# Designing a minibinder against a cupin barrel protein

The starting design is an 88-residue minibinder that lies with one strand along a strand of its target, a Cupin 2 conserved barrel domain-containing protein from Pseudomonadota. Every structure and binding effect described here is computed, not measured.

Target sequence: MTTFKNIVLYTDVDGYAKFREADIALPGGSPKAMLSELIPSGGFQVRHSPPGVSSEFHCTTTAQWLVVLSGEMEIGLRDGSTRVFKAGDHFFSNDLVPEGKEFDSTVHGHSSRVLGDAPLTTLFVRTA

Starting design: MVYVVDIATRSRRLYERNVRRARRALRRLRRSKASPALDYTALLLAESPSGEYAAIFEIPYRRAAEAVRELFSATPFEVEISESDVIF

Predicted starting complex, target first:
């Protein structure tokens, strides 16, 4: 079975944001045009971020797909590690404040930063 | 829905003061019981190569956005509130 490697930013059981990989099967279509199951969405937005923009640590309000259309984006985690996403890269962001808890500025969330001198253009697709 | 509060200046010194104040305000907003949505408040920092600097809040509660605008109302540059969807 051919699969698409899905990069997932999630909130682990310890409250820390982390990356993991998951496979999405491509069982549909034909051998020359394989398809996943249809994945419903709640709409999309395009975001343009000029060079020099970064965020403080935060959680997303909803699960969403993020695709880098141009430029480079760095995601930072609480342990100081980072991950860079470039044009054509994606991830699924599911890093929310844990149910029943308040945002903890020492544990929760992830940060982001526009890398380099080029603007960052991203496509955000919200889950249904 | 989020309300964007954009606190812009061309002064590096004023920007650094604004960032310290913005970080304190962010912590206060996230601890507020006025709305559970405030846990999702975000703060962006913009340091343009052209020498324009900004602290930019994304606040999911209108009255809190108005309070932040007022906190920075003596800033000599732009402080604006606009509406946007929350992304990331």
């Amino acid at each position: 079975m051919t699969t698409f490697k899905n990069i997932v930013l999630y909130t682990d059981v310890d409250g820390y944001a982390k990356f993991r990989e998951a496979d999405i099967a491509l069982p549909g279509g034909s051998p020359k045009a394989m398809l996943s199951e249809l994945i419903p969405s709640g709409g999309f937005q395009v975001r343009h971020s000029p060079p020099g923009v970064s965020s403080e640590f935060h959680c997303t309000t909803t699960a969403q797909w993020l695709v880098v259309l141009s430029g480079e984006m760095e995601i930072g985690l609480r342990d100081g590690s980072t991950r860079v996403f470039k044009a054509g890269d994606h991830f699924f962001s599911n890093d929310l404040v844990p149910e029943g808890k308040e945002f903890d500025s020492t544990v929760h969330g992830h940060s982001s930063r526009v890398l380099g001198d080029a603007p960052l253009t991203t496509l955000f697709v919200r889950t249904a | 829905m989020v309300y964007v509060v954009d606190i812009a200046t061309r002064s590096r010194r004023l920007y650094e003061r604004n960032v310290r104040r913005a970080r304190r305000a962010l912590r206060r907003l996230r601890r507020s019981k006025a709305s559970p949505a405030l846990d999702y408040t975000a703060l962006l920092l913009a340091e343009s190569p052209s020498g324009e600097y900004a602290a930019i809040f994304e606040i999911p509660y209108r009255r809190a956005a108005e309070a932040v605008r007022e906190l920075f109302s003596a800033t000599p540059f732009e402080v604006e509130i606009s509406e946007s969807d929350v992304i990331f």

On the binder's second strand, Leu43, Leu45 and Glu47 pair backbone to backbone with the target's Glu56, Ser54 and Gly52. From its first helix, Arg23 and Leu26 also meet that Glu56. From its second, Asp39 and Tyr40 rest against target loops.

1. Do L26K and E58Q undermine what the starting design does well? The binder's Leu26 rests on target Glu56, while its Glu58, on the third strand, forms a salt bridge with target Arg47. Yes, predicted binding is far worse, and the start remains the working design. The variant has no dependable placement on the target. Losing the salt bridge or putting a charge in a packing position could be responsible.

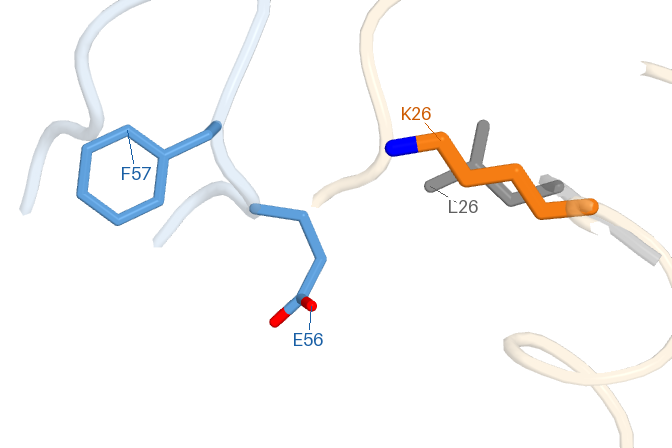
L26K, laid onto the earlier pose near target Glu56 and Phe57, with the old side chain gray, the new one orange and target residues blue. Dashes in these pictures mark polar contacts in a single prediction; a bond that most other predictions lack is treated as absent in the text.

2. Do D39R and L45M improve binding, or are they a liability? The binder's Asp39 lies against target Glu102 and Phe103, hydrogen bonding to the latter's backbone, and its Leu45 pairs with target Ser54. They are a severe predicted liability and are dropped. No reliable pose emerges, so contacts cannot show whether the bulky arginine, the flexible methionine or both are at fault.

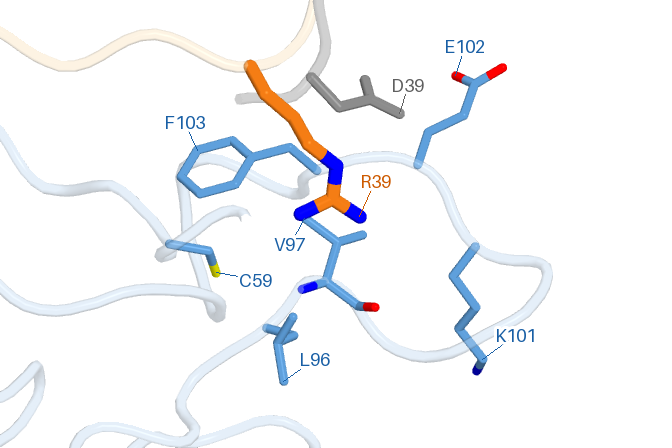
D39R, laid onto the earlier pose near target Val97, Lys101, Glu102 and Phe103.

3. Could T41K and E47Q tighten the binder's hold? Its loop residue Thr41 has no consistent target contact, and its Glu47 pairs with target Gly52. No, they are predicted to weaken it greatly, and neither stays. The model cannot place this variant with confidence. Glutamine could make the same backbone bond as glutamate, so the shift toward positive charge may matter, though the cause is unresolved.

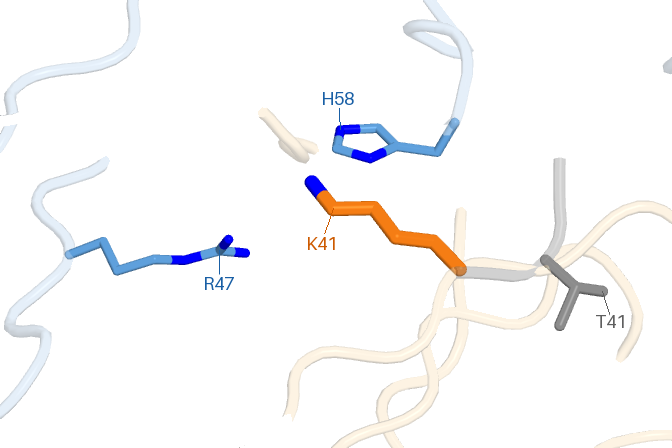
T41K, with target Arg47 and His58.

4. Would R30I and I87Q make binding worse or better? In the binder's first helix, Arg30 hydrogen bonds to the backbone of target Phe57 and leans on target Phe103. In its tail, Ile87 grazes the target's Gln45, Arg47, Gln64, Phe124 and Arg126. Far worse, by prediction, so both are discarded. Ile30 still meets target Phe103 but loses the hydrogen bond, while Gln87 only brushes target Arg47, Thr61 and Gln64. Either the missing bond or the more polar tail could be costly.

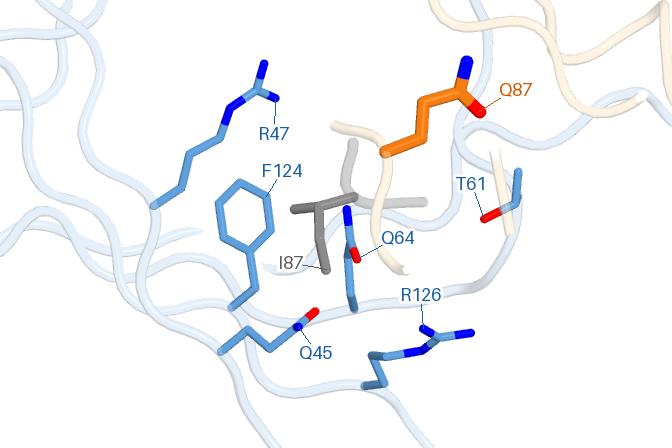
I87Q, with target Gln45, Arg47, Gln64, Phe124 and Arg126.

5. Does I87N alone undermine the working design? The binder's Ile87 has only light contact with the patch around target Phe124. Yes, computed binding falls sharply, and isoleucine stays. No trustworthy pose remains. Since both variants with an amide here fare badly, the position probably needs a nonpolar side chain, however slight its contacts look.

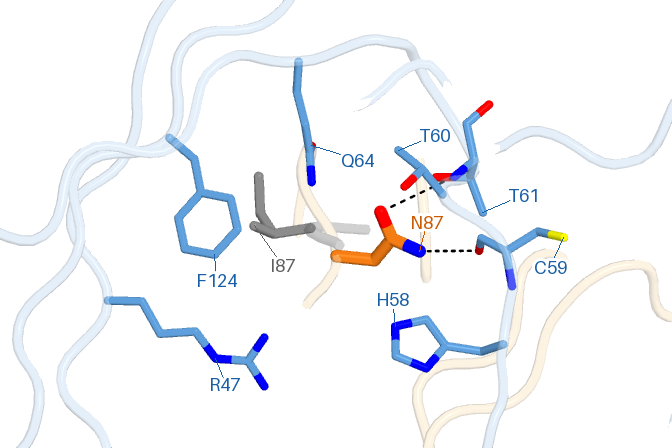
I87N, with target Arg47, Thr61, Gln64 and Phe124.

6. Is D39K an improvement or a liability? The binder's Asp39 sits against target Glu102 and Phe103. It improves predicted binding and joins the working design. Lys39 lies against target Val97 and hydrogen bonds to the backbone of target Lys101. Removing an acid beside target Glu102 may ease repulsion, while lysine's carbon chain suits valine. Arginine removes the acid too, so variant 2 may reflect its different shape or the accompanying L45M.

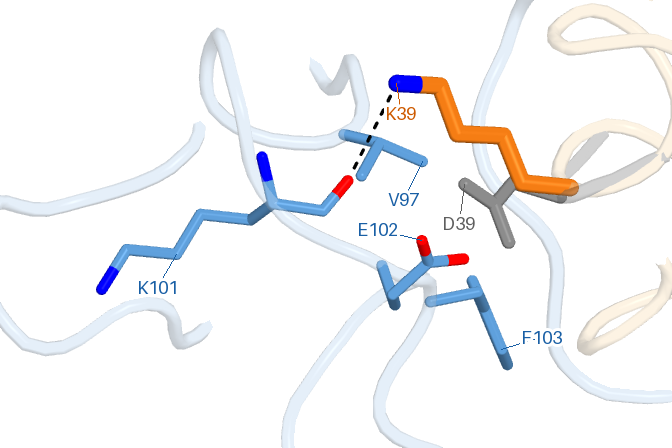
D39K, with target Val97, Lys101, Glu102 and Phe103.

7. Could A46Y and P49K boost binding? The binder's Ala46, on the pairing strand, scarcely reaches target Gly52 and Val53, and its Pro49, in the next loop, skims target Pro51. Yes, modelled binding improves, and both are kept. Tyr46 covers the target's Pro50, Gly52 and Val53, while Lys49 forms a salt bridge with target Asp117. A ring over nonpolar surface and a new charge pair could each help, but their shares are unknown.

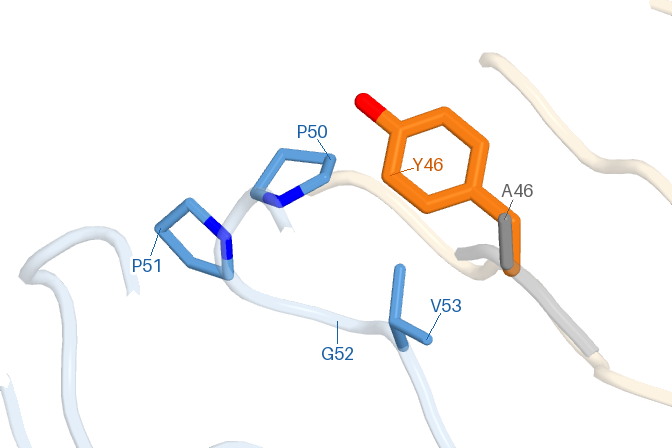
A46Y, with target Pro50, Pro51, Gly52 and Val53.

8. Would the binder be worse or better with L45M and V86S? Its Leu45 pairs with target Ser54, and its tail residue Val86 lightly touches target Gln45 and Arg47. Worse, the prediction says, and neither is kept. Met45 retains the pairing and adds contact with target Ser55 and Glu56. Ser86 hydrogen bonds to target Thr61 and, through its backbone, target Arg126. But the pose shifts. Although the binder's Tyr40 and Asp85 gain contacts, its Arg30 loses target Phe57 and Phe103, and its Lys39 leaves target Val97. Those losses plausibly outweigh the gains.

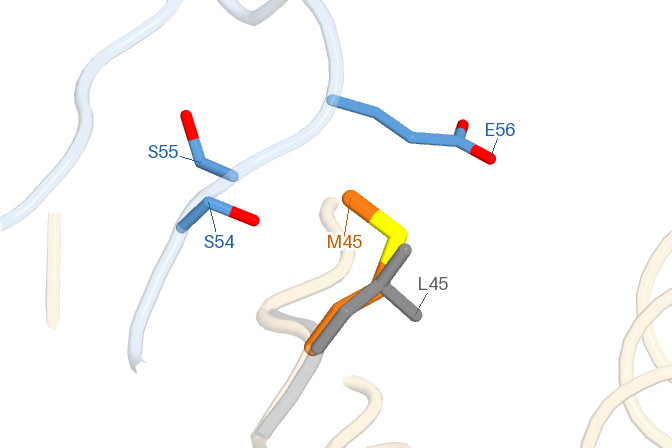
L45M, with target Ser54, Ser55 and Glu56.

9. Do L44F and V86A undercut the working design? The binder's Leu44 rests on target Ser55, and its Val86 grazes target Gln45 and Arg47. No, predicted binding keeps pace, though neither edit is adopted. Phe44 reaches target Arg47 as well as Ser55, and Ala86 keeps the same faint contacts. The larger ring's extra reach brings no evident benefit.

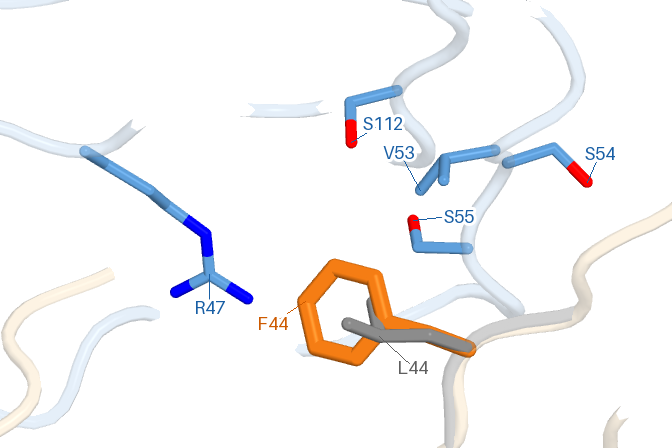
L44F, with target Arg47, Val53, Ser54 and Ser55.

10. Do L44N and F88N help binding or hinder it? The binder's Leu44 touches target Ser55. Its last residue, Phe88, lies against target His58 and Thr61, with a hydrogen bond from its backbone to target Gln64. Neither: the pair is neutral in the model, and the working design stands. Asn44 only skims target Ser54 and Ser55. Asn88 hydrogen bonds to target Gln64, bonds through its backbone to target His58 and touches target Phe124, while the binder's Ile87 gains contact with target Thr61. New polar bonds may offset lost packing.

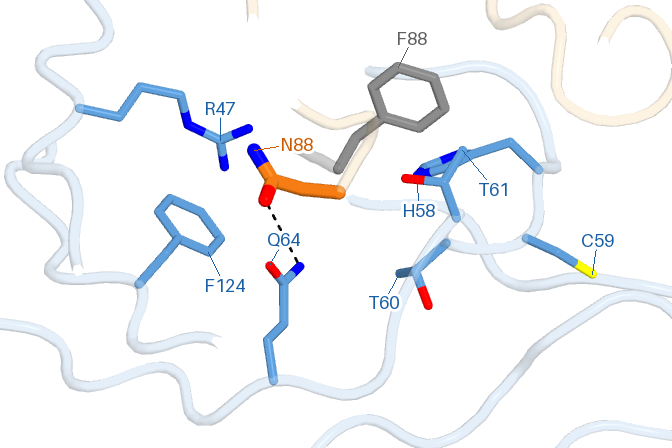
F88N, with target His58, Thr61, Gln64 and Phe124.

11. Could K39W and L44H strengthen binding? The binder's Lys39 meets target Val97 and the backbone of target Lys101, and its Leu44 sits on target Ser55. No, they are expected to weaken it, and both are dropped. Trp39 spreads over the target's Val97, Lys101, Glu102 and Phe103 without lysine's hydrogen bond, while His44 hydrogen bonds to target Ser55. Position 44 has tolerated other changes, so tryptophan is the likelier cause, though it is not tested alone.

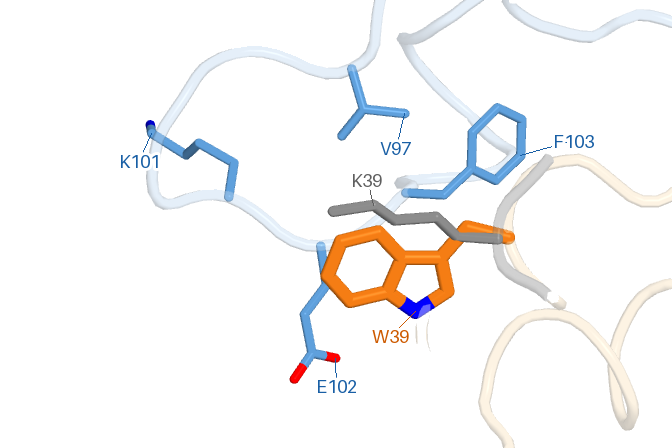
K39W, with target Val97, Lys101, Glu102 and Phe103.

12. Would L44Y by itself make binding worse or better? The binder's Leu44 again starts against target Ser55. Predicted binding is about the same, so leucine stays. Tyr44 contacts target Arg47 and Ser55, and the binder's Asp85 gains a salt bridge with target Arg126. As with phenylalanine, added contact brings no clear reward, suggesting that little depends on this side chain.

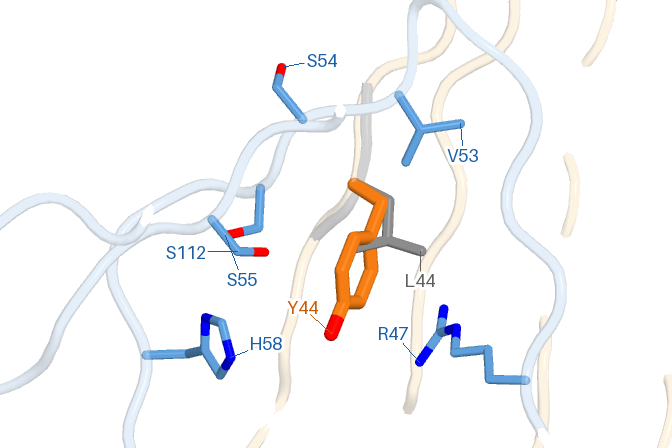
L44Y, with target Arg47, Ser54, Ser55 and His58.

13. Do N18L and F77A undermine what already works? Neither Asn18, in the binder's first helix, nor Phe77, in one of its loops, consistently touches the target. No, they build on it, improving predicted binding, and both are carried forward. Leu18 and Ala77 make no lasting target contact either, so contacts do not explain the gain. An effect on the binder's own fold is possible, since leucine favors helices more than asparagine does.

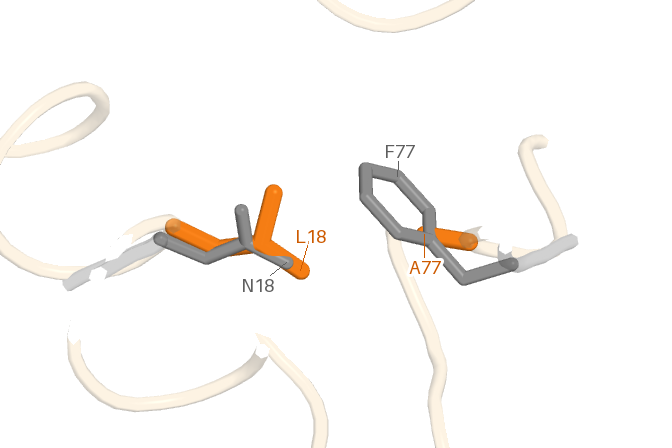
N18L and F77A, with no target residue close enough to draw.

14. Are K33G and Y46F an asset or a liability? The binder's loop residue Lys33, salt bridged to target Glu102 at the start, now only brushes it, and its Tyr46 covers target Pro50 and Val53. Neither: computed binding stays level, and the edits are not taken up. Gly33 has no regular contact, while Phe46 covers target Pro50, Gly52 and Val53. Both the lysine and the tyrosine's hydroxyl appear dispensable.

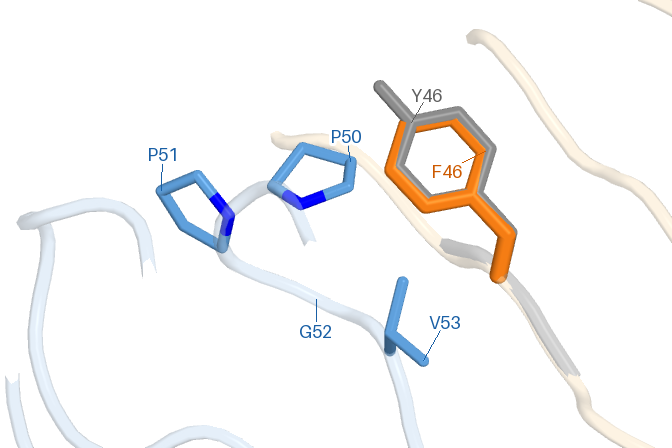
Y46F, with target Pro50, Pro51, Gly52 and Val53.

15. Could Y46I and F88T raise affinity? The binder's Tyr46 lies on target Pro50 and Val53, and the backbone of its Phe88 now hydrogen bonds to target Thr60, Thr61 and Gln64. No, predicted affinity drops, and the working design is unchanged. Ile46 reaches only target Val53, and Thr88 bonds to target Thr60 and Thr61 but not Gln64. A branched side chain may cover this surface less well than a ring, though the tail edit could also contribute.

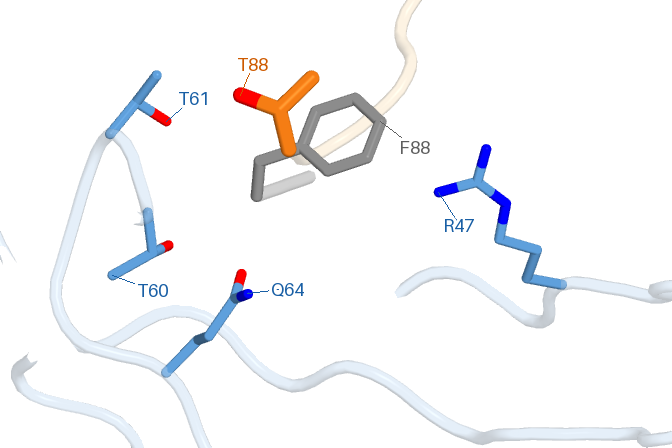
F88T, with target Arg47, Thr60, Thr61 and Gln64.

16. Would Y40V and L43K leave the binder worse or better off? Its Tyr40 nestles against target Cys59, Thr60, Thr61 and Val97 and hydrogen bonds to that valine's backbone. Its Leu43 both pairs with and leans on target Glu56. Far worse in the prediction, and neither is kept. The model finds no convincing pose. Valine lacks tyrosine's reach and hydroxyl, and lysine may disturb the strand's packing despite the nearby acid, so either could be responsible.

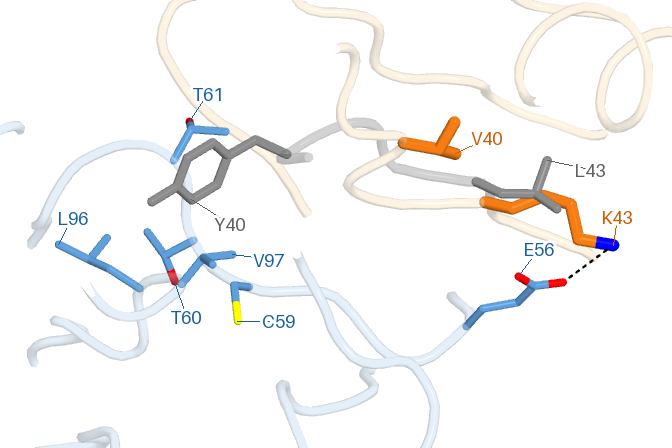
L43K and Y40V, with target Glu56, Cys59, Thr60, Thr61 and Val97.

The best design overall is variant 13, which carries N18L, D39K, A46Y, P49K and F77A. It is predicted to bind far better than the start, with a confidently modelled interface.

Final design: MVYVVDIATRSRRLYERLVRRARRALRRLRRSKASPALKYTALLLYESKSGEYAAIFEIPYRRAAEAVRELFSATPAEVEISESDVIF

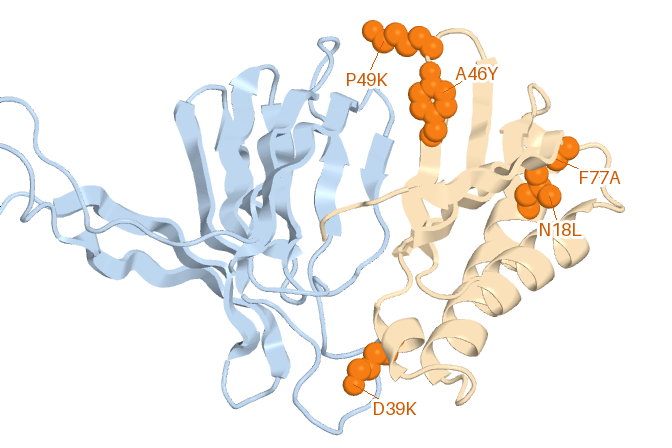
The final complex, with the target pale blue, the binder pale orange and side chains that differ from the start as orange spheres.

The predictions favor a binder whose strand pairs with target Glu56, Ser54 and Gly52 through positions 43, 45 and 47. Around it, the best design retains Arg23 and Leu26 against target Glu56, Arg30 at target Phe57 and Phe103, Tyr40 between the target's loops, and Glu58 opposite target Arg47. Support for these comes from contacts and paired edits, so their individual weights are uncertain.

Single edits give the clearest preferences: lysine over aspartate at binder position 39, and nonpolar isoleucine over asparagine at 87, near target Phe124. The predictions also favor an aromatic ring at 46, over target Pro50 and Val53, together with lysine at 49, facing target Asp117. The binder's Leu18 and Ala77 help as a pair from outside the interface, while position 44 accepts varied side chains.

The models argue against a polar amide at 87, and against combinations that strip the ring from 40 or 46, put methionine at 45, or give up the hydrogen bonds at 30 and 39. They also disfavor L26K with E58Q, and T41K with E47Q. Extra contacts alone are no sign of better predicted binding, especially when they displace existing ones.